Mutations in a minibinder against an Enterobacterales recombinase

The target is a recombinase from Enterobacterales: MTKYTDAALLTADRCQGMDRPDVKKVWAYTIQELNAYDEGCPRNAFIGLCEEGMVKGIPSGCYGLRKDNKNKGYAVAAANLIMSGHEVDNNAIWQQVTSGYVQPHDQVNIVIALYDAGLLQHGSMAEK

The starting binder is: MKLTVLRKMDDYRLVRIEEDDGRIRLVLAKRISPRIFSFVDEGFRYIYRAEGDDLVLVAVEPAQ

A model of the two together, with the target as the first chain:
């Protein structure tokens, strides 16, 4: 668990019940509160999950990521692996989603933290 | 209001709050002195003293 996993949990909680939460703004404010640097990799991993509707309580939609954002891709793939019951080990998941060792920056840690908190769900195709 | 410390960092505590109606939320209690942590909620500042792994409420004041 790192400041970036704390940011993901806090941002998800703070966005609960909002019809159109400004996820990027809430993340930025949360990171400032944690006295952390707003690193793009963990931020885009979390926001990418939100865009796909994979975070309970946050509607799917556009929250400012480019369509081909790599960190969104990593996070979504990791979430699907975890929810399928295939893997729960951070290193194994990261190795699977990147097809090798790319330096991780909490992308999978965020997914694991959300899963353990009961906040992960299947993407927008699995309507709530 | 029940308070559970979920994670301890040098400069904050990640805290789970269970309201009297059973609602659960997370807050970030920030260190303001060696043993004192605080957060603002709905216009009030809650001030806690760290005792071991727990936080004990010391004061509640308007946040302005």
């Amino acid at each position: 668990m790192t400041k970036y996993t704390d940011a993901a949990l806090l941002t998800a909680d703070r966005c609960q019940g909002m019809d159109r939460p400004d996820v990027k703004k809430v993340w930025a404010y949360t990171i400032q509160e944690l006295n952390a640097y707003d690193e793009g990799c963990p931020r885009n991993a979390f926001i990418g999950l939100c865009e796909e509707g994979m975070v309970k309580g946050i509607p799917s939609g556009c929250y400012g990521l480019r369509k081909d954002n790599k960190n969104k891709g990593y996070a979504v793939a990791a979430a699907n692996l975890i929810m399928s019951g295939h893997e729960v080990d951070n290193n194994a998941i990261w190795q699977q989603v990147t097809s090798g060792y790319v330096q991780p920056h909490d992308q999978v840690n965020i997914v694991i933290a959300l899963y353990d908190a009961g906040l992960l769900q299947h993407g927008s195709m699995a309507e709530k | 209001m029940k308070l559970t410390v979920l994670r301890k960092m040098d400069d904050y505590r990640l805290v789970r709050i269970e309201e009297d109606d059973g609602r659960i939320r997370l807050v970030l209690a920030k260190r303001i002195s060696p043993r004192i942590f605080s957060f603002v909620d709905e216009g009030f500042r809650y001030i806690y003293r760290a005792e071991g792994d727990d936080l004990v409420l010391v004061a509640v004041e308007p946040a302005q």

All structures and binding effects here, however plausible, are computed predictions rather than measurements.

Could you tell me whether L28F improves this binder's affinity for the target?

Prediction: No, modelled affinity drops sharply. In the starting design, our first baseline, L28 on strand 3 rests against target E33 and L34. The mutant has no reliable bound pose, perhaps because the ring is too bulky.

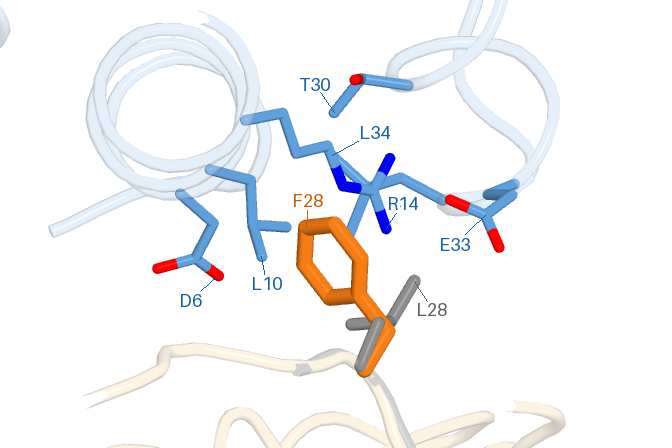
L28F overlaid on the baseline pose near target E33 and L34, with the old side chain gray, the new orange and target residues blue. The close-ups each come from a single predicted structure, whose polar contacts are dashed; the discussion ignores those that don't recur across predictions.

True or false: combining R7I, D11Q, Y12D and R25K changes binding very little.

Prediction: False; predicted binding deteriorates greatly, leaving no dependable pose. In the baseline, binder R7 and D11 form salt bridges with target D6 and K3 respectively, Y12 hydrogen-bonds to target D6, and R25 grazes target D13. Removing D6's partners may hurt, but no mutation is isolated.

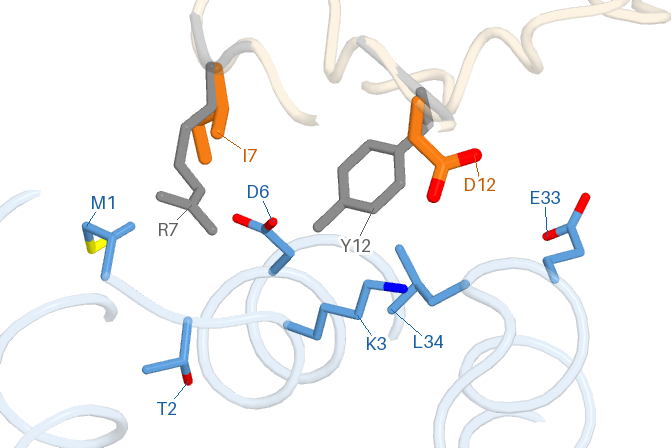
R7I and Y12D overlaid on the baseline pose near target K3, D6 and L34.

What is the binding consequence of R7Y, Y12L, V27F and K30R together?

Prediction: Greatly reduced binding is expected, with no convincing placement. Target D6 again loses its polar partners. On strand 3, V27 originally brushes target L10 and K30 hydrogen-bonds to target E33's backbone, so blame cannot be assigned.

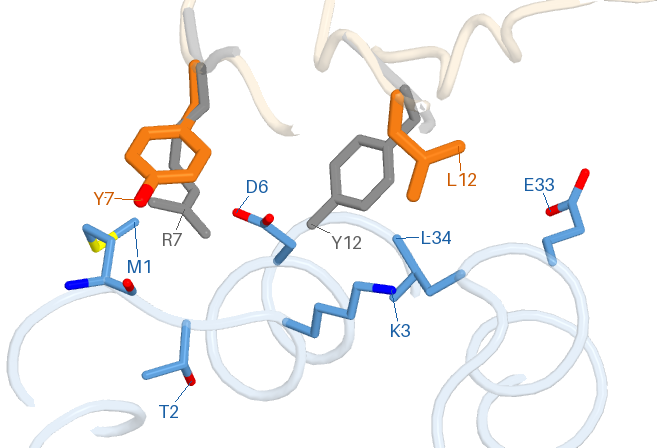
R7Y and Y12L overlaid on the baseline pose near target M1, D6 and L34.

Can you tell me whether M9E damages the interface?

Prediction: No, it likely benefits binding, and this mutant becomes the baseline. On strand 1, glutamate lies against target K3 as methionine does, while binder L14 gains contact with target D6. Attraction to the lysine plausibly outweighs repulsion from nearby D6.

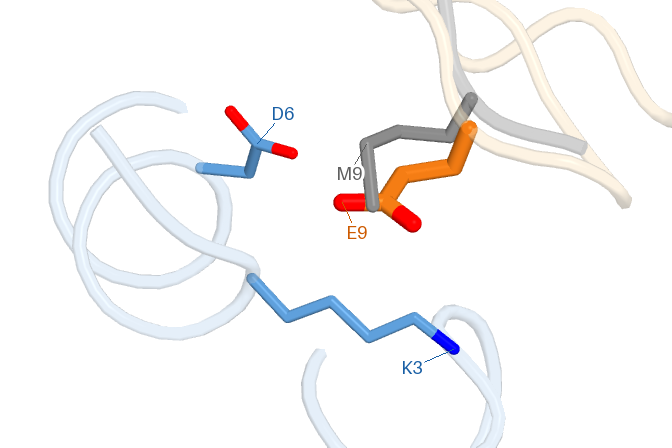
M9E beside target K3 and D6.

Does R7I cost us anything in binding?

Prediction: Yes, much of the computed binding is lost, and the pose is uncertain. R7 on strand 1 lies along target M1, T2 and D6, hydrogen-bonding to M1's backbone and pairing with D6's charge. Isoleucine can make neither polar interaction.

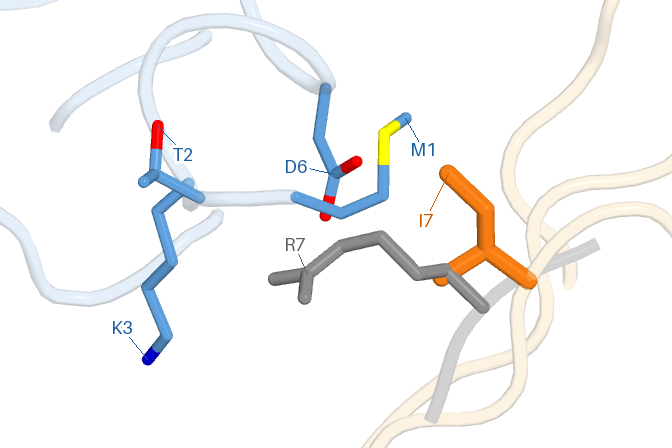
R7I beside target M1, T2 and D6.

Could you say whether R7M improves affinity?

Prediction: No, predicted affinity falls steeply, with no trustworthy pose. Methionine is long and flexible but uncharged, which suggests that reach cannot replace arginine's salt bridge to target D6.

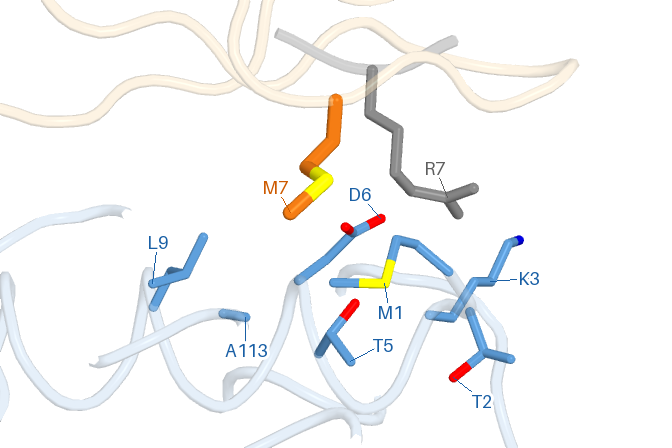
R7M beside target M1, T2 and D6.

True or false: compared with the baseline, L28H changes binding very little.

Prediction: False; modelled binding deteriorates. Histidine keeps leucine's contacts with target L10, E33 and L34, while binder K30 loses its hydrogen bond to E33's backbone. A polar ring probably suits the target's leucines less well.

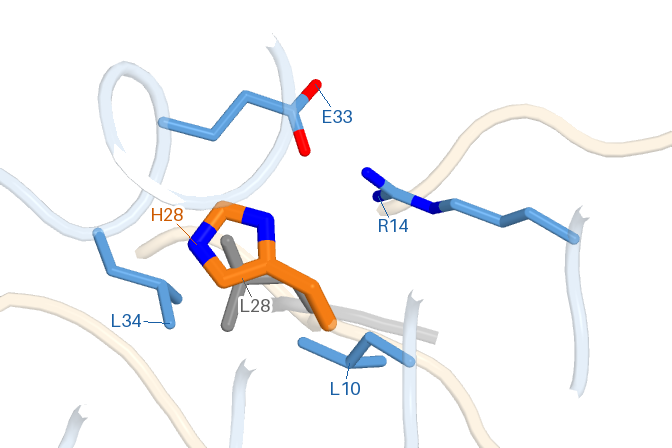
L28H beside target L10, E33 and L34.

How would you summarise the effect of E9D?

Prediction: Binding is expected to be about unaltered, and the baseline keeps E9. The shorter aspartate only skims target K3, and binder K30 trades its hydrogen bond to target E33 for packing. Negative charge may matter more here than close contact.

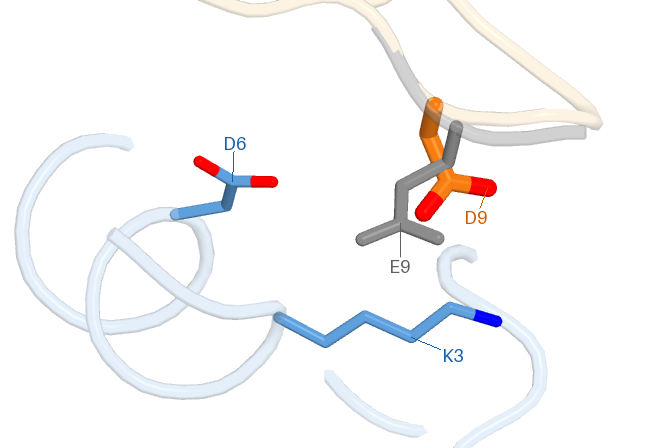
E9D beside target K3 and D6.

Would K8E, L14I, D21R and S33A together damage the interface?

Prediction: Yes, binding likely suffers badly, and no reliable pose emerges. Of these binder residues, only L14 on strand 2 steadily touches the target, at D6 and L10. Isoleucine's branching may fit poorly there, though the other mutations could contribute.

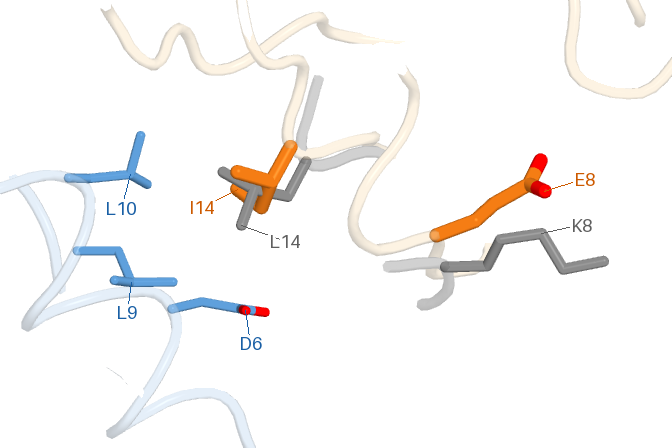
L14I and K8E, shown with target D6, L9 and L10.

Does combining D11N, Y12P, L26F and E42R cost any binding?

Prediction: Yes, computed binding weakens. Proline gives up Y12's hydrogen bond to target D6 and its packing on target K3, D6 and L34, and may distort strand 2. Binder F26 keeps the backbone hydrogen bond to target D13 and reaches target A117, while loop residues N11 and R42 make no steady contact. Y12P is a plausible but unproven culprit.

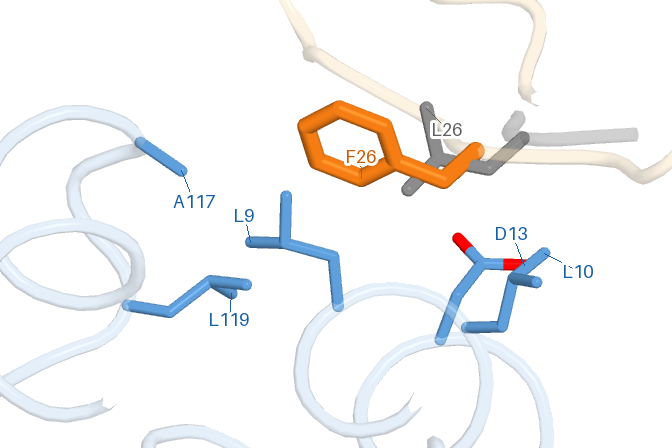
L26F beside target L9, D13 and A117.

Could you tell me whether L28Y improves affinity?

Prediction: No, modelled affinity drops greatly. Tyrosine still meets target L10, E33 and L34 and adds a hydrogen bond to E33's backbone. However, binder K30 loses its own bond there and binder Y12 leaves target K3. The extra bulk may unsettle the fit.

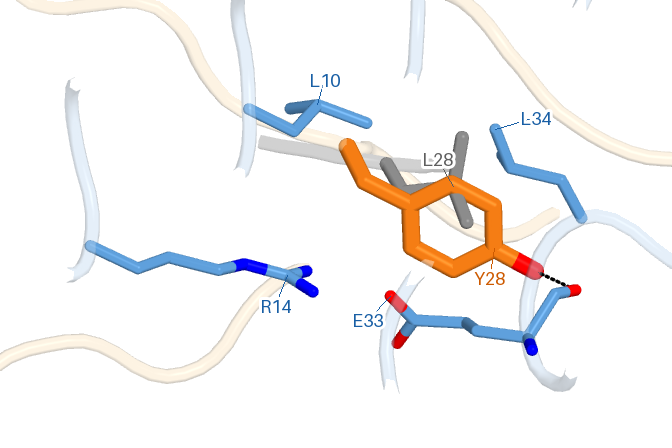
L28Y beside target L10, E33 and L34.

True or false: L14M makes little difference to binding.

Prediction: False; predicted binding declines. Both side chains touch target D6 and L10, and binder K30 gains packing against target E33, so the contacts do not explain the loss.

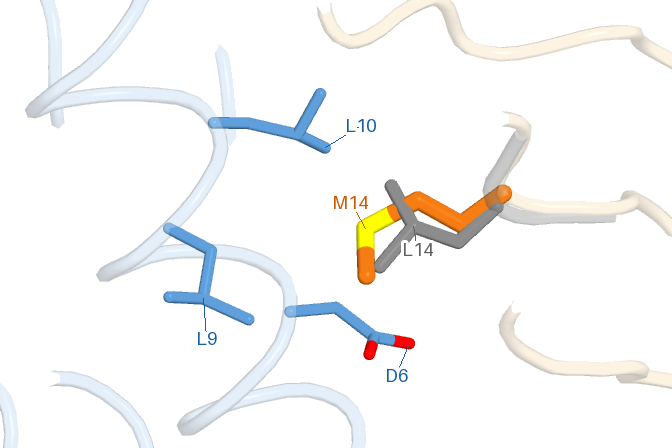
L14M beside target D6, L9 and L10.

What does L26V do to binding?

Prediction: Greatly enhanced binding is expected, making this the new baseline. On strand 3, valine keeps the contact with target L9 and the backbone hydrogen bond to target D13, while its packing shifts from D13 to target L10. Binder R16 now reaches target A117 and binder I24 meets target G118, although binder Y12 and K30 lose their links to target K3 and E33. The binder may be settling more favorably against this nonpolar patch.

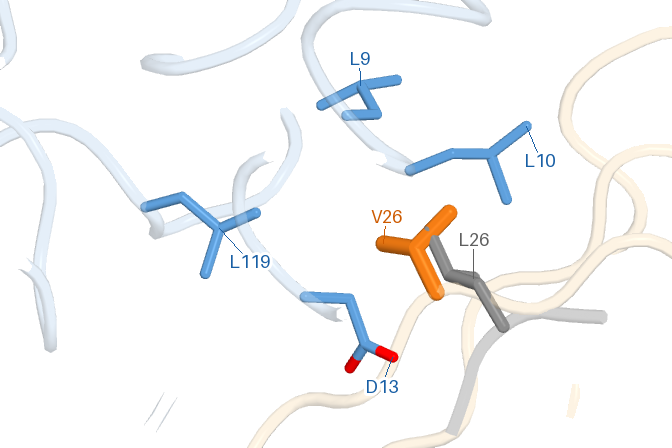
L26V beside target L9, L10 and D13.

Can you say whether L28E damages the interface?

Prediction: Yes, binding likely suffers severely, with no credible pose. Leucine sits against target L10, E33 and L34, where a carboxylate would presumably be shielded from water and repelled by E33.

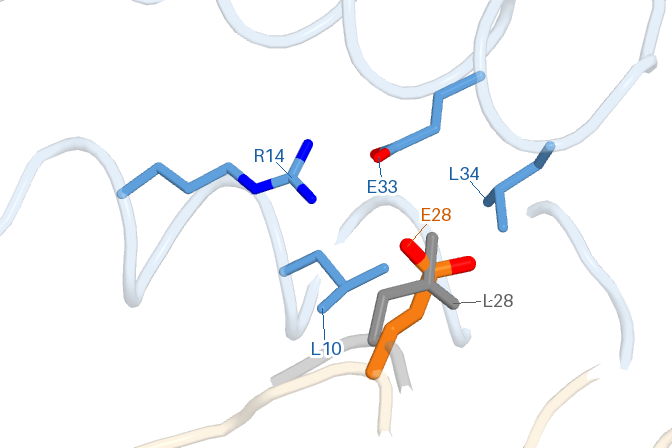
L28E beside target L10, E33 and L34.

Does L28W cost us anything?

Prediction: Yes, the computed loss of binding is large, and the binder cannot be placed with confidence. Tryptophan is probably too big for leucine's place against target L10, E33 and L34.

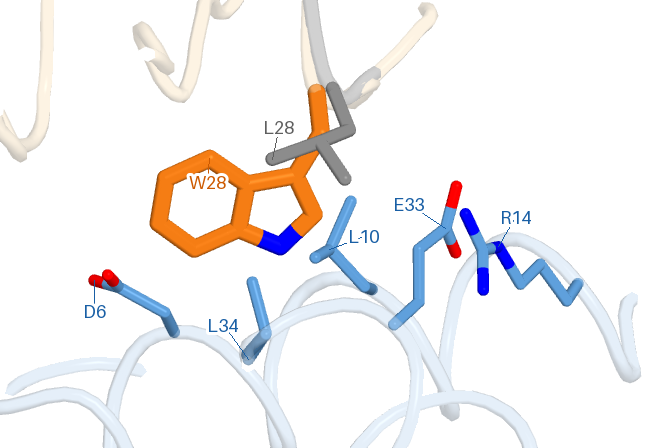
L28W overlaid on the baseline pose near target L10, E33 and L34.

Could you tell me whether D21K, V26Y, R35D and D41N together improve affinity?

Prediction: Yes, modelled affinity improves, and all four are kept. Tyrosine retains target L9 and the backbone bond to target D13, exchanging target L10 for A117 and L119, while binder R16 and I24 lose their recent contacts. The other mutations make no steady target contact but alter charge, so tyrosine cannot take sole credit.

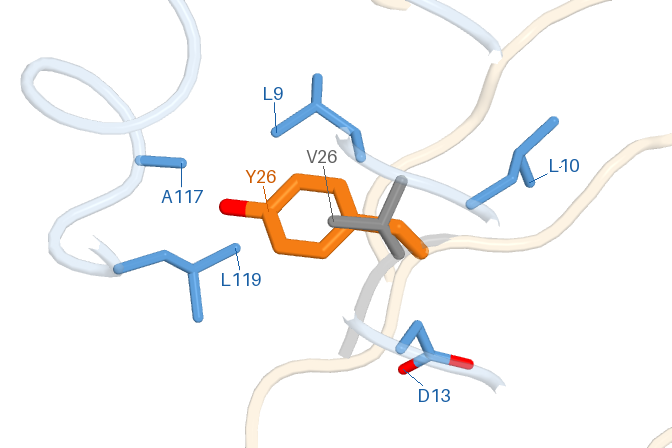
V26Y beside target L9, D13, A117 and L119.

This last mutant is the best overall and is predicted to bind far better than the start. It carries M9E, D21K, L26Y, R35D and D41N: MKLTVLRKEDDYRLVRIEEDKGRIRYVLAKRISPDIFSFVNEGFRYIYRAEGDDLVLVAVEPAQ

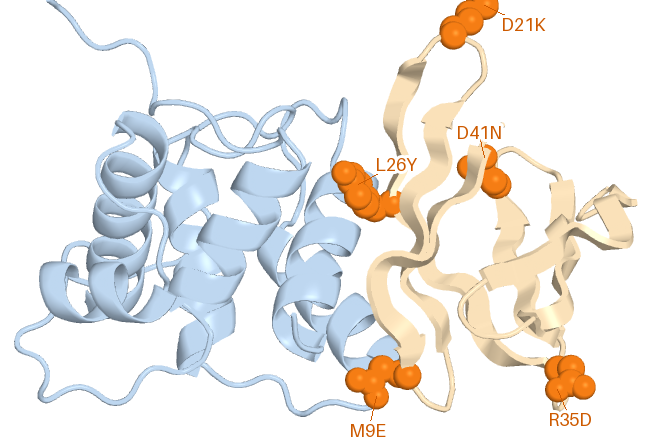
The final complex, with the target pale blue, the binder pale orange and side chains that differ from the start as orange spheres.

What does this target want from a binder?

Around target K3 and D6, the predictions favor complementary polar groups: arginine at binder position 7 to pair with D6, and an acidic residue at 9 near K3. Tyrosine at 12 also hydrogen-bonds to D6, though it is never tested alone.

Against target L10, they favor leucine at binder positions 14 and 28. Position 26 combines a backbone hydrogen bond to target D13 with packing around target L9. Valine beats leucine there and tyrosine does well alongside other mutations, so small size is not the rule. In the final model, binder R25 and K30 add salt bridges to target D13 and E33.

The predictions argue against nonpolar replacements for binder R7, methionine at 14, and aromatic or acidic side chains at 28.